# Designing a minibinder against the ribonuclease P protein component

How does a small protein grip a surface where oily side chains lie among positive charges and exposed backbone? This site on the ribonuclease P protein component from Sphaerotilaceae poses that problem: covering its nonpolar groups releases water, but polar groups buried alongside them need new partners. All structures and binding outcomes here are computed predictions, and none comes from an experiment.

Target sequence: MVLTPLTGAARFESAMAVRPIARSAHFMVHHLATTKLSTGHKPSLTSSGAVDESVDNSVDDSPEMNLLRLGLVVPKRHARRSVTRTQVKVQIRAGIRRHLDQLVSGDWVVRLRAPLDRKLFPSARSEALAALLHAEIDALLGDAARRARRALVPAVPVGSS

Starting binder: DLEERRTVEIDGRPVTFTFRFSRRRGRYTVDAPSEYFDDDEIAAIMGGRRTYPSLEEAERAADRRYDDFLSFYRRFAR

Predicted starting complex, target first:
Amino acid sequence: MVLTPLTGAARFESAMAVRPIARSAHFMVHHLATTKLSTGHKPSLTSSGAVDESVDNSVDDSPEMNLLRLGLVVPKRHARRSVTRTQVKVQIRAGIRRHLDQLVSGDWVVRLRAPLDRKLFPSARSEALAALLHAEIDALLGDAARRARRALVPAVPVGSS
Amino acid sequence: DLEERRTVEIDGRPVTFTFRFSRRRGRYTVDAPSEYFDDDEIAAIMGGRRTYPSLEEAERAADRRYDDFLSFYRRFAR
């Protein structure tokens, strides 16, 4: 799995239009899975009907199916100090890297959704803030990874009717 | 250097976005507002700085960026 930045307003809007896959006290996670047909080599004319032959092998060689694009949304309203916003972004990226082998490819957006409690973090360099972020993000991304993998598994076929 | 401000009421609060226009070698750039997000987030979402052949085109670009930014703010900065 290769981690790259998510760019483009359309990509952010598309990922965030999907219902959040997971949330925690301070974070919201959105995921839009990679679409195989969106790689630009869709058989626009399926007149032959037999498209499973290796005609589009170059598409399957694309690293896009092994690509995780990460968007971070950390509004100043929820974290007024730049040091705090930097810490949040560092912790999100580190959490994504820890879970990278368990995460599904596609577009991921992690958003700070609520103000960080100033009473718990009176110092901008608080070790308590770092520990809280690490634990919360780790649990959140573990949950998001499980839910994203479950969404890829087809429902049990209803073969008898 | 020119400034244009756009103010809209969101949840009973005035929210102001400031755009700055710069002219260089006959071309214009428009800086995106950074009042509510860091520059790296703005660049990721809306792209980096671009140049335009006229102020009119730079202003149209600012209008498009304002609409995108406002939509994004309403959904995710609240």

In the starting model, binder Phe37, Ala44, Ile45, Phe72 and Phe76 cover a patch that includes target Phe12, Met16, Val73 and Pro75. Binder Asp38, Asp40 and Glu41 pair with target Lys89. Each candidate mutates the reference, meaning the best binder so far, and is compared with it.

## Ser34Gln and Asp38Tyr

Do Ser34Gln and Asp38Tyr push affinity up or down?

Down, and sharply, in the prediction. In the reference, binder loop residue Ser34 makes a backbone hydrogen bond with target Lys76, while Asp38 forms salt bridges with target Arg85 and Lys89. The candidate cannot be placed reliably, so its contacts are unknown. Losing the negative charge is a plausible cause, though either mutation could be responsible. The starting design remains the reference.

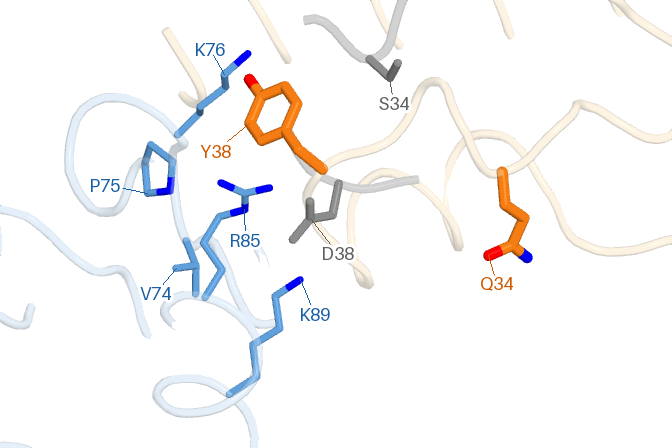
Asp38Tyr and Ser34Gln, with old side chains in gray, new ones in orange, and target Val74, Pro75, Lys76, Arg85 and Lys89 in blue. These views use one predicted model apiece and draw its polar contacts as dashes; only those that persist from model to model count as bonds in the text.

## Phe76Tyr and Ala77Tyr

How does a candidate with Phe76Tyr and Ala77Tyr bind compared with the reference?

It is predicted to bind more weakly. Phe76, in the binder's second helix, rests against target Met16 and Arg111; tyrosine trades this for a backbone hydrogen bond with target Arg77. In the following loop, Tyr77 only grazes the target, as alanine does. Binder Tyr36 and Phe37 also lose their holds on target Lys76 and Pro75, suggesting that the added bulk unsettles the fit. Neither mutation is kept.

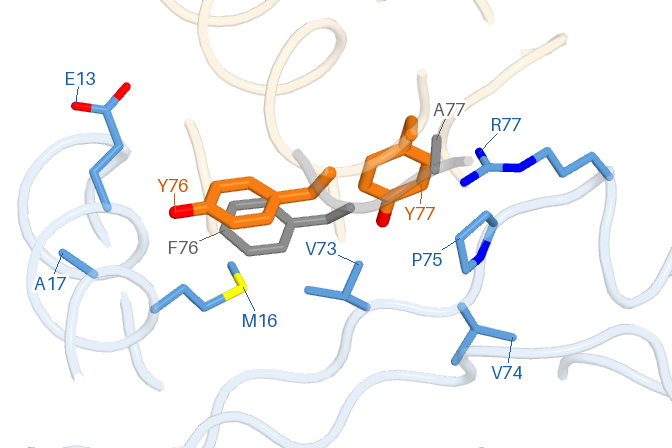
Phe76Tyr and Ala77Tyr with target Met16, Val73, Pro75 and Arg77.

## Asp63Ala and Ala77Met

Are Asp63Ala and Ala77Met worth making?

Probably, yes: a large gain in binding is predicted. Where binder Ala77 hardly reaches the target, methionine lies against target Val73, Pro75 and Arg111 and makes a backbone hydrogen bond with target Arg77. Binder Phe37 also gains contact with target Val73. Position 63, in the second helix, has no lasting contact before or after. A flexible, nonpolar chain filling spare room is the likelier explanation, although the mutations are not tested apart. Both enter the reference.

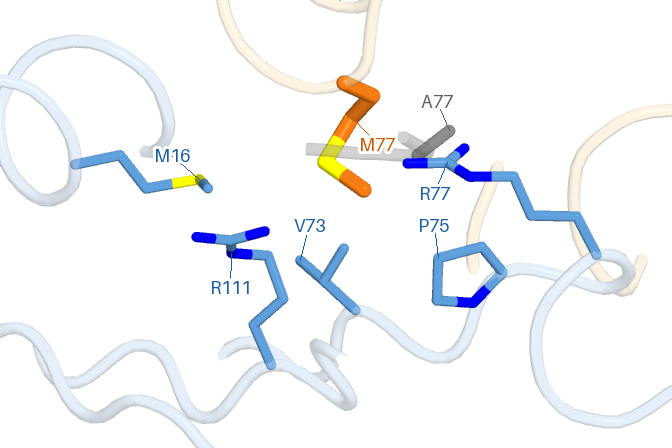
Ala77Met with target Met16, Val73, Pro75, Arg77 and Arg111.

## Ser22Arg and Asp40Glu

Is Ser22Arg with Asp40Glu beneficial, detrimental or neutral?

Strongly detrimental, as computed. Position 22, on the binder's second strand, engages the target in neither form. In the first helix, Glu40 keeps the aspartate's salt bridge to target Lys89 and adds target Arg93, while binder Phe76 gains a backbone hydrogen bond with target Arg111. These contacts do not explain the decline. The reference stands.

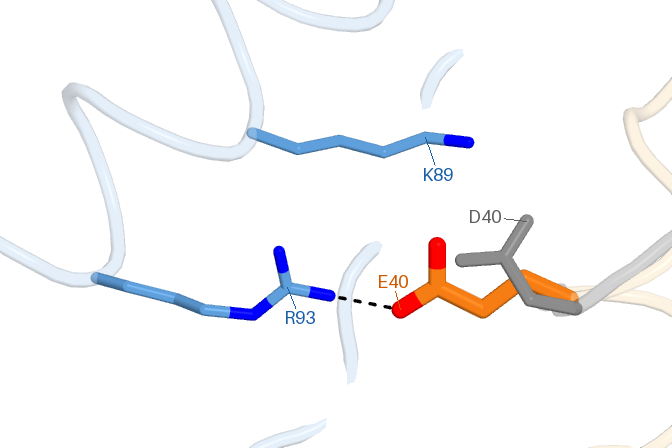
Asp40Glu with target Lys89 and Arg93.

## Phe72His and Met77Ile

Could Phe72His and Met77Ile be favorable for binding?

No, they are predicted to be very unfavorable. Phe72, in the binder's second helix, spans target Phe12, Glu13 and Met16, whereas the smaller, more polar histidine retains only Glu13. Binder Ile77 meets target Pro75, Arg77 and Arg111, but lacks methionine's backbone hydrogen bond and its reach to target Val73. Thinner nonpolar coverage probably hurts, and the pair is dropped.

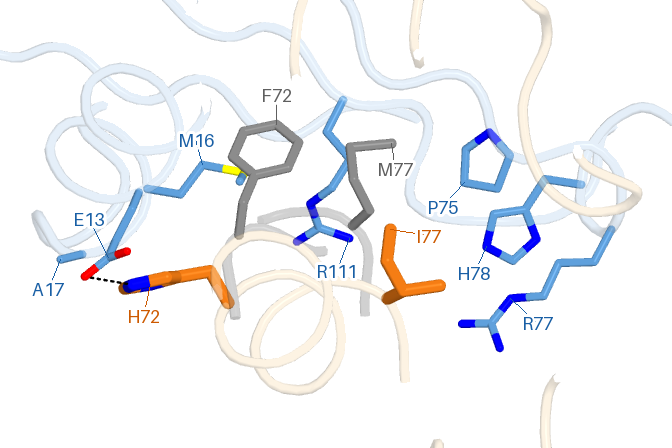
Met77Ile and Phe72His, with the old binder laid onto the new pose, near target Glu13, Met16, Pro75, Arg77 and Arg111.

## Ser34Glu and Phe76Leu

Which way do Ser34Glu and Phe76Leu move affinity?

Far down, according to the model. Binder Glu34 preserves the backbone hydrogen bond with target Lys76. Binder Phe76 now lies along target Glu13, Met16 and Ala17; leucine instead contacts target Met16, Val73 and Arg111, with a backbone hydrogen bond to the last. The ring may suit the target helix better, but a cost from the new charge cannot be excluded. Neither carries forward.

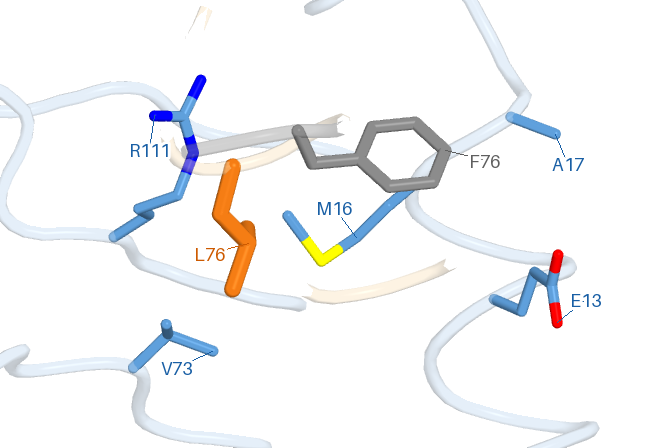
Phe76Leu with target Glu13, Met16, Ala17, Val73 and Arg111.

## Ile45Glu and Phe72Ile

With Ile45Glu and Phe72Ile, how does binding compare with the reference?

It is expected to be much weaker. Ile45, in the binder's first helix, covers target Ala9 and Phe12 and bonds backbone to backbone with Ala9. Binder Phe72 leans on the same target phenylalanine. No trustworthy arrangement emerges for the candidate, perhaps because adding a charge and removing a ring spoils this shared nonpolar cluster. The reference is unchanged.

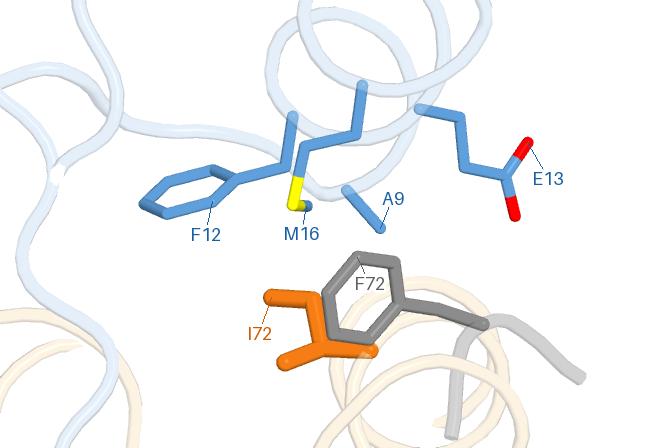
Phe72Ile with target Ala9, Phe12, Glu13 and Met16.

## Ala44Lys and Phe72Leu

Would Ala44Lys and Phe72Leu pay off?

Probably not; predicted binding falls steeply. In the binder's first helix, Lys44 keeps alanine's backbone bond to target Gly8 but leaves target Phe12 for Pro5. Binder Leu72 holds target Phe12 and Glu13 while exchanging Met16 for Ala9. Binder Arg75 and Phe76 pick up contacts, which apparently cannot make up for the altered packing. Both mutations are set aside.

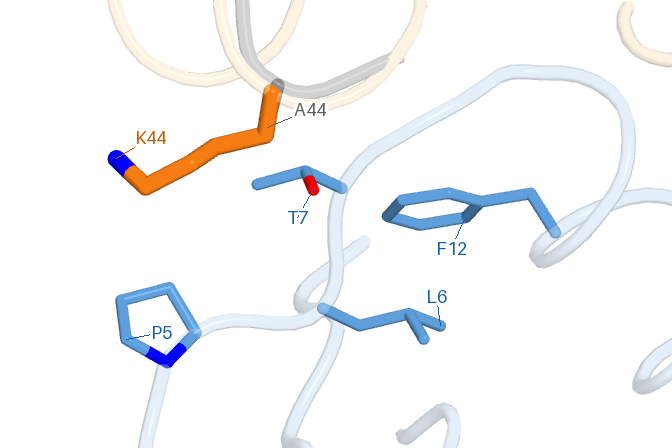
Ala44Lys with target Pro5, Leu6, Thr7 and Phe12.

## Ser34Glu and Phe72Asp

Which label fits Ser34Glu with Phe72Asp: beneficial, detrimental or neutral?

Detrimental, by a wide predicted margin. The reference has Ser34 bonded to target Lys76 and Phe72 against target Phe12, Glu13 and Met16, but the candidate's placement is uncertain. Aspartate at 72 would face nonpolar groups and a like charge, a plausible mismatch, though Glu34 may contribute. The reference stays.

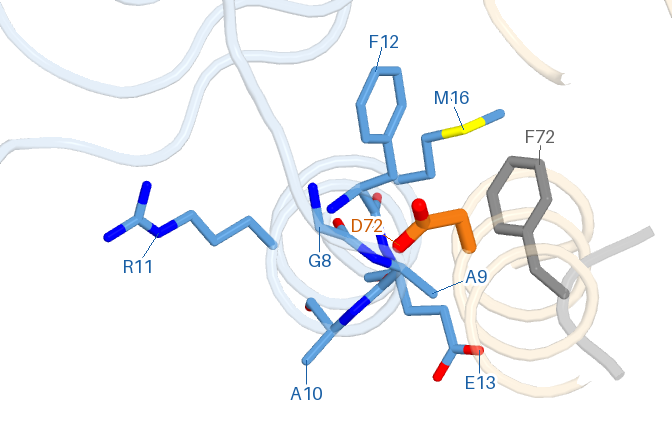
Phe72Asp, with the candidate laid onto the earlier design's pose, near target Ala9, Phe12, Glu13 and Met16.

## Tyr36Phe and Gly47Glu

Is Tyr36Phe with Gly47Glu a favorable change?

No, it is modelled as highly unfavorable. Both positions lie in binder loops: Tyr36 shares a main-chain hydrogen bond with target Lys76, and Gly47 skims target Thr7 and Gly8. The candidate yields no dependable complex to inspect. Glycine may permit a turn that other residues resist, or the tyrosine hydroxyl may matter indirectly. Neither mutation is adopted.

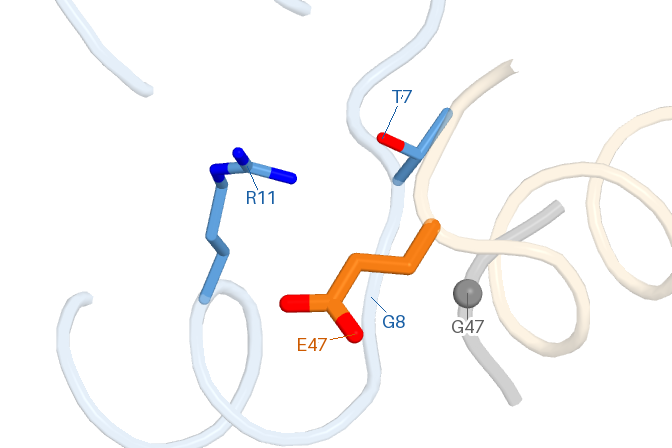
Gly47Glu with target Thr7, Gly8 and Arg11.

## Tyr36Phe and Ala44Met

Do Tyr36Phe and Ala44Met raise or lower affinity?

They lower predicted affinity greatly. Binder Met44 retains alanine's contacts with target Gly8 and Phe12. However, binder Phe36 loses the main-chain bond to target Lys76, and its neighbor Phe37 comes away from target Val73 and Pro75. A loosened binder loop could explain the result, whichever mutation causes it. The reference holds.

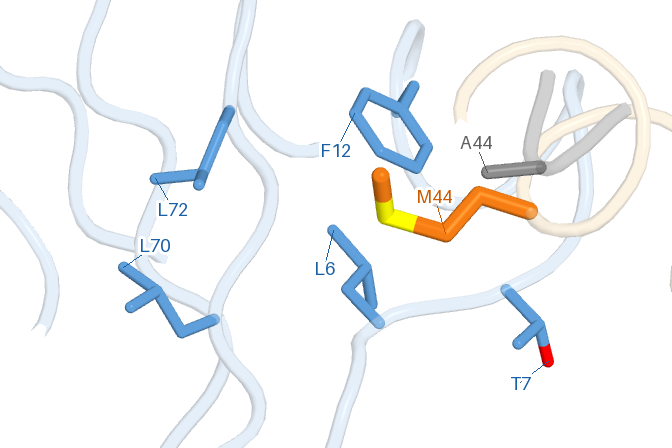
Ala44Met with target Leu6, Thr7, Phe12, Leu70 and Leu72.

## Gly47Asn and Ser71Thr

How does the Gly47Asn and Ser71Thr candidate compare with the reference?

Its computed binding is far weaker. Binder Asn47 brushes target Thr7 and Gly8 much as glycine does, and Thr71, in the second helix, gives up serine's faint contact with target Glu13. New contacts appear elsewhere, with target Val51 and Arg77, so the interface offers no clear explanation. The candidate is discarded.

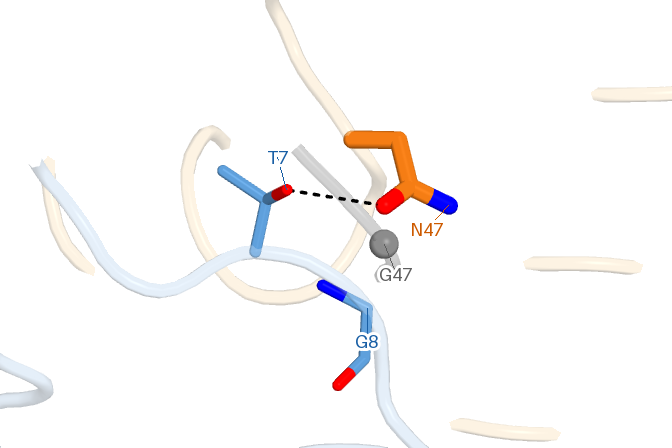
Gly47Asn, with the old binder laid onto the new pose, near target Thr7 and Gly8.

## Ala44Val and Met77Ala

Is it worth introducing Ala44Val and Met77Ala?

Probably not; a large loss of binding is predicted. Binder Val44 keeps its contacts with target Gly8 and Phe12 and adds Thr7. Returning position 77 to alanine removes the packing against target Val73, Pro75 and Arg111 and the bond to Arg77. Binder Glu41 also stops resting on target Val74. This supports a role for methionine without clearing valine of blame. Neither mutation is retained.

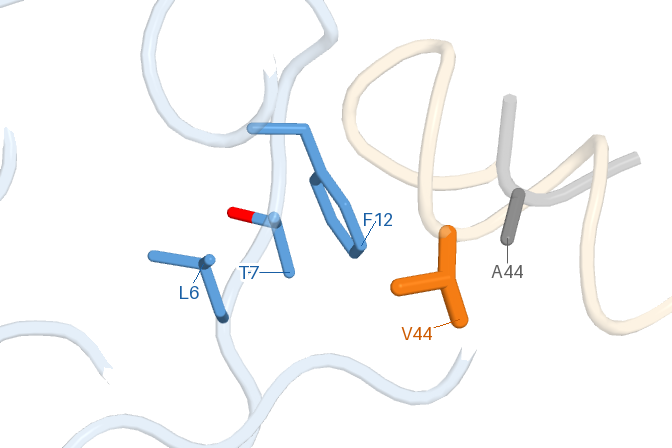
Ala44Val with target Leu6, Thr7 and Phe12.

## Phe76Gln and Met77Ile

Should Phe76Gln with Met77Ile be called beneficial, detrimental or neutral?

Severely detrimental, in the prediction. Together, binder Phe76 and Met77 stretch from the target helix bearing Met16 and Ala17 across to target Val73 and Pro75. The candidate has no convincing docked position. Polar glutamine and shorter, branched isoleucine presumably cover this surface poorly. The reference remains.

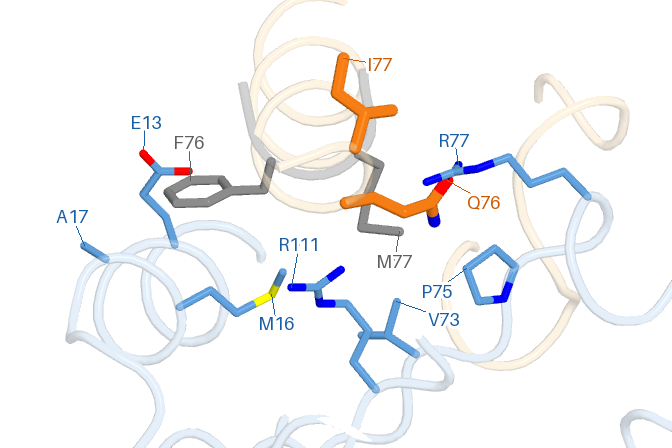
Phe76Gln and Met77Ile with target Met16, Ala17, Val73, Pro75 and Arg111.

## Phe37Val and Glu41Asp

Would Phe37Val and Glu41Asp favor binding?

No, the predicted effect is strongly unfavorable. Binder loop residue Phe37 lies across target Val73, Val74 and Pro75, and valine holds none of them. In the first helix, Asp41 keeps the salt bridge to target Lys89 but leaves target Val74, resting against Leu72 and Lys89. The binder shifts, and its Ser34 and Tyr36 lose their bonds to target Lys76, which binder Met77 now engages. The ring may be what seats this loop. The pair is rejected.

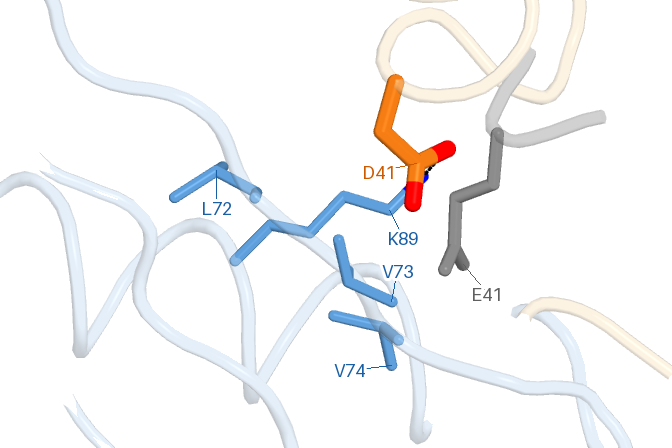
Glu41Asp with target Leu72, Val73, Val74 and Lys89.

## Asp31Thr and Glu41Asp

Does affinity go up or down with Asp31Thr and Glu41Asp?

Up, the model predicts. Binder Asp41 gives up glutamate's packing and hydrogen bond with target Val74, but nestles against target Lys89 and keeps that salt bridge, while binder Asp40 loses its own. Position 31, on the third strand, has no persistent target contact in either form. The contacts do not readily explain the gain, and neither mutation can take sole credit. The result does cast suspicion on Phe37Val in the previous candidate. Both mutations join the reference.

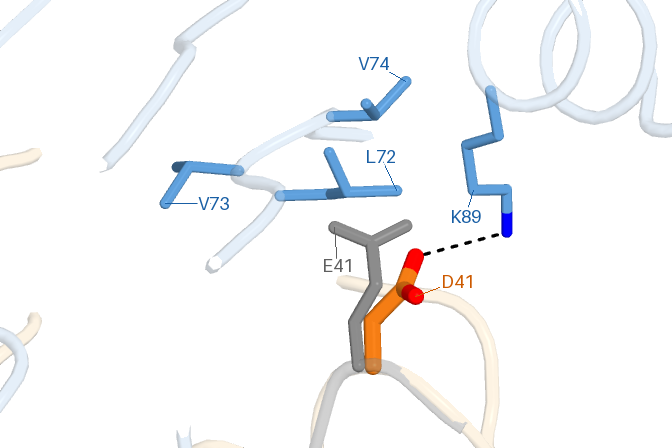
Glu41Asp beside target Leu72, Val73, Val74 and Lys89.

## Ala58Phe and Tyr73Phe

How well does a candidate with Ala58Phe and Tyr73Phe bind?

Much more weakly than the reference, as modelled. Both positions belong to the binder's second helix, where 58 makes no sustained target contact either way. Removing the Tyr73 hydroxyl eliminates a hydrogen bond to target Arg77. Binder Phe76 also withdraws from target Glu13 and Ala17, and binder Asp41 loses its packing against target Lys89. The missing bond may matter, as may added bulk within the binder. Neither mutation is kept.

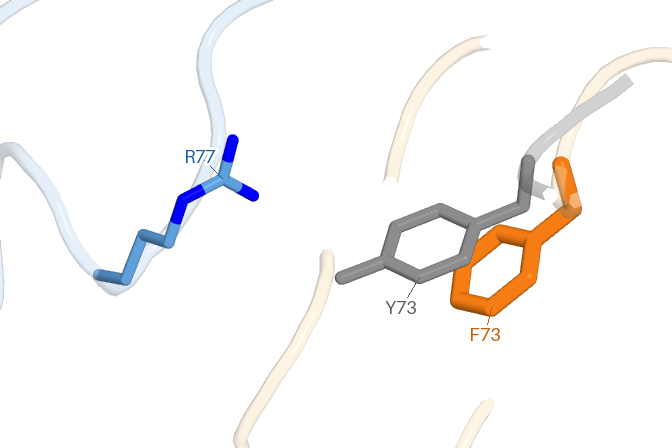
Tyr73Phe with target Arg77.

## Glu35Tyr and Met77Phe

Are Glu35Tyr and Met77Phe worthwhile?

Probably not; binding is expected to drop heavily. Binder loop position 35 only glances off target Lys76 in both forms. Binder Phe77 leans on target Arg77 but misses Val73, Pro75 and Arg111, and binder Asp41 and Phe76 lose packing too. A rigid ring seems unable to follow the surface as methionine does. The reference stands.

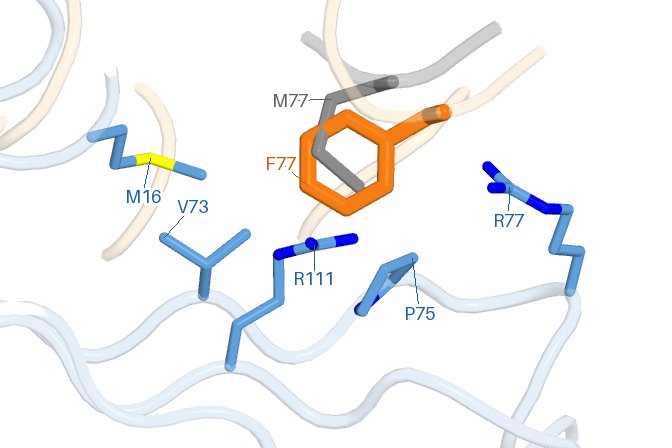
Met77Phe with target Met16, Val73, Pro75, Arg77 and Arg111.

## Asp41Glu and Gly47Asp

Are Asp41Glu and Gly47Asp together beneficial, detrimental or neutral?

Detrimental, with a large predicted loss. Binder Glu41 recovers its contacts with target Val74, and binder Asp40 pairs with target Lys89 again. Asp47, like glycine, scarcely meets target Thr7 and Gly8. Meanwhile, binder Phe76 loses target Ala17 and binder Met77 loses target Pro75. The restored polar bonds may not offset poorer packing or a strained loop. Neither mutation carries forward.

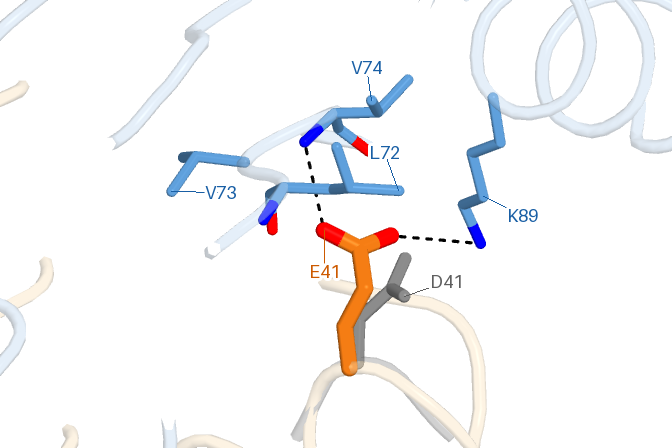
Asp41Glu with target Leu72, Val73, Val74 and Lys89.

## The resulting design

The best design overall carries Asp31Thr, Glu41Asp, Asp63Ala and Ala77Met. It is predicted to bind far better than the starting binder, and its interface is modelled with confidence.

Final binder: DLEERRTVEIDGRPVTFTFRFSRRRGRYTVTAPSEYFDDDDIAAIMGGRRTYPSLEEAERAAARRYDDFLSFYRRFMR

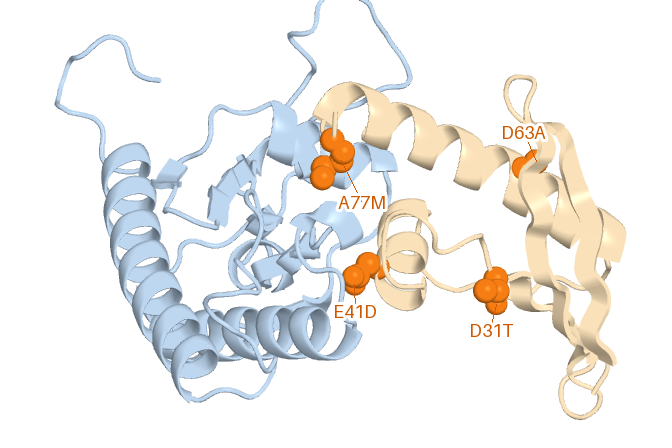
The whole final complex, with the target in pale blue, the binder in pale orange, and side chains that differ from the start as orange spheres.

## What does this target want from a binder?

The predictions favor a closely fitted nonpolar core, although paired mutations make each positional preference an inference. Binder Ile45, Phe72 and Phe76 cover the target helix from Ala9 to Ala17, while binder Phe37 covers target Val73 through Pro75. At binder position 77, flexible methionine appears to suit the space among target Val73, Pro75 and Arg111 better than alanine, isoleucine or an aromatic ring.

Around that core, the predictions favor aspartates at binder positions 38 and 41, facing the basic patch of target Arg85 and Lys89, and tyrosine at 73 for a hydrogen bond to target Arg77. Binder Ser34 and Tyr36 hold target Lys76 through backbone bonds, binder Ala44 and Ile45 do likewise for target Gly8 and Ala9, and binder Arg75 pairs with target Glu13.

The same predictions argue against shrinking the core phenylalanines, making the core polar, or enlarging binder Ala44 and Gly47. They also caution against adding contacts for their own sake, since candidates with new salt bridges or hydrogen bonds can still fare much worse.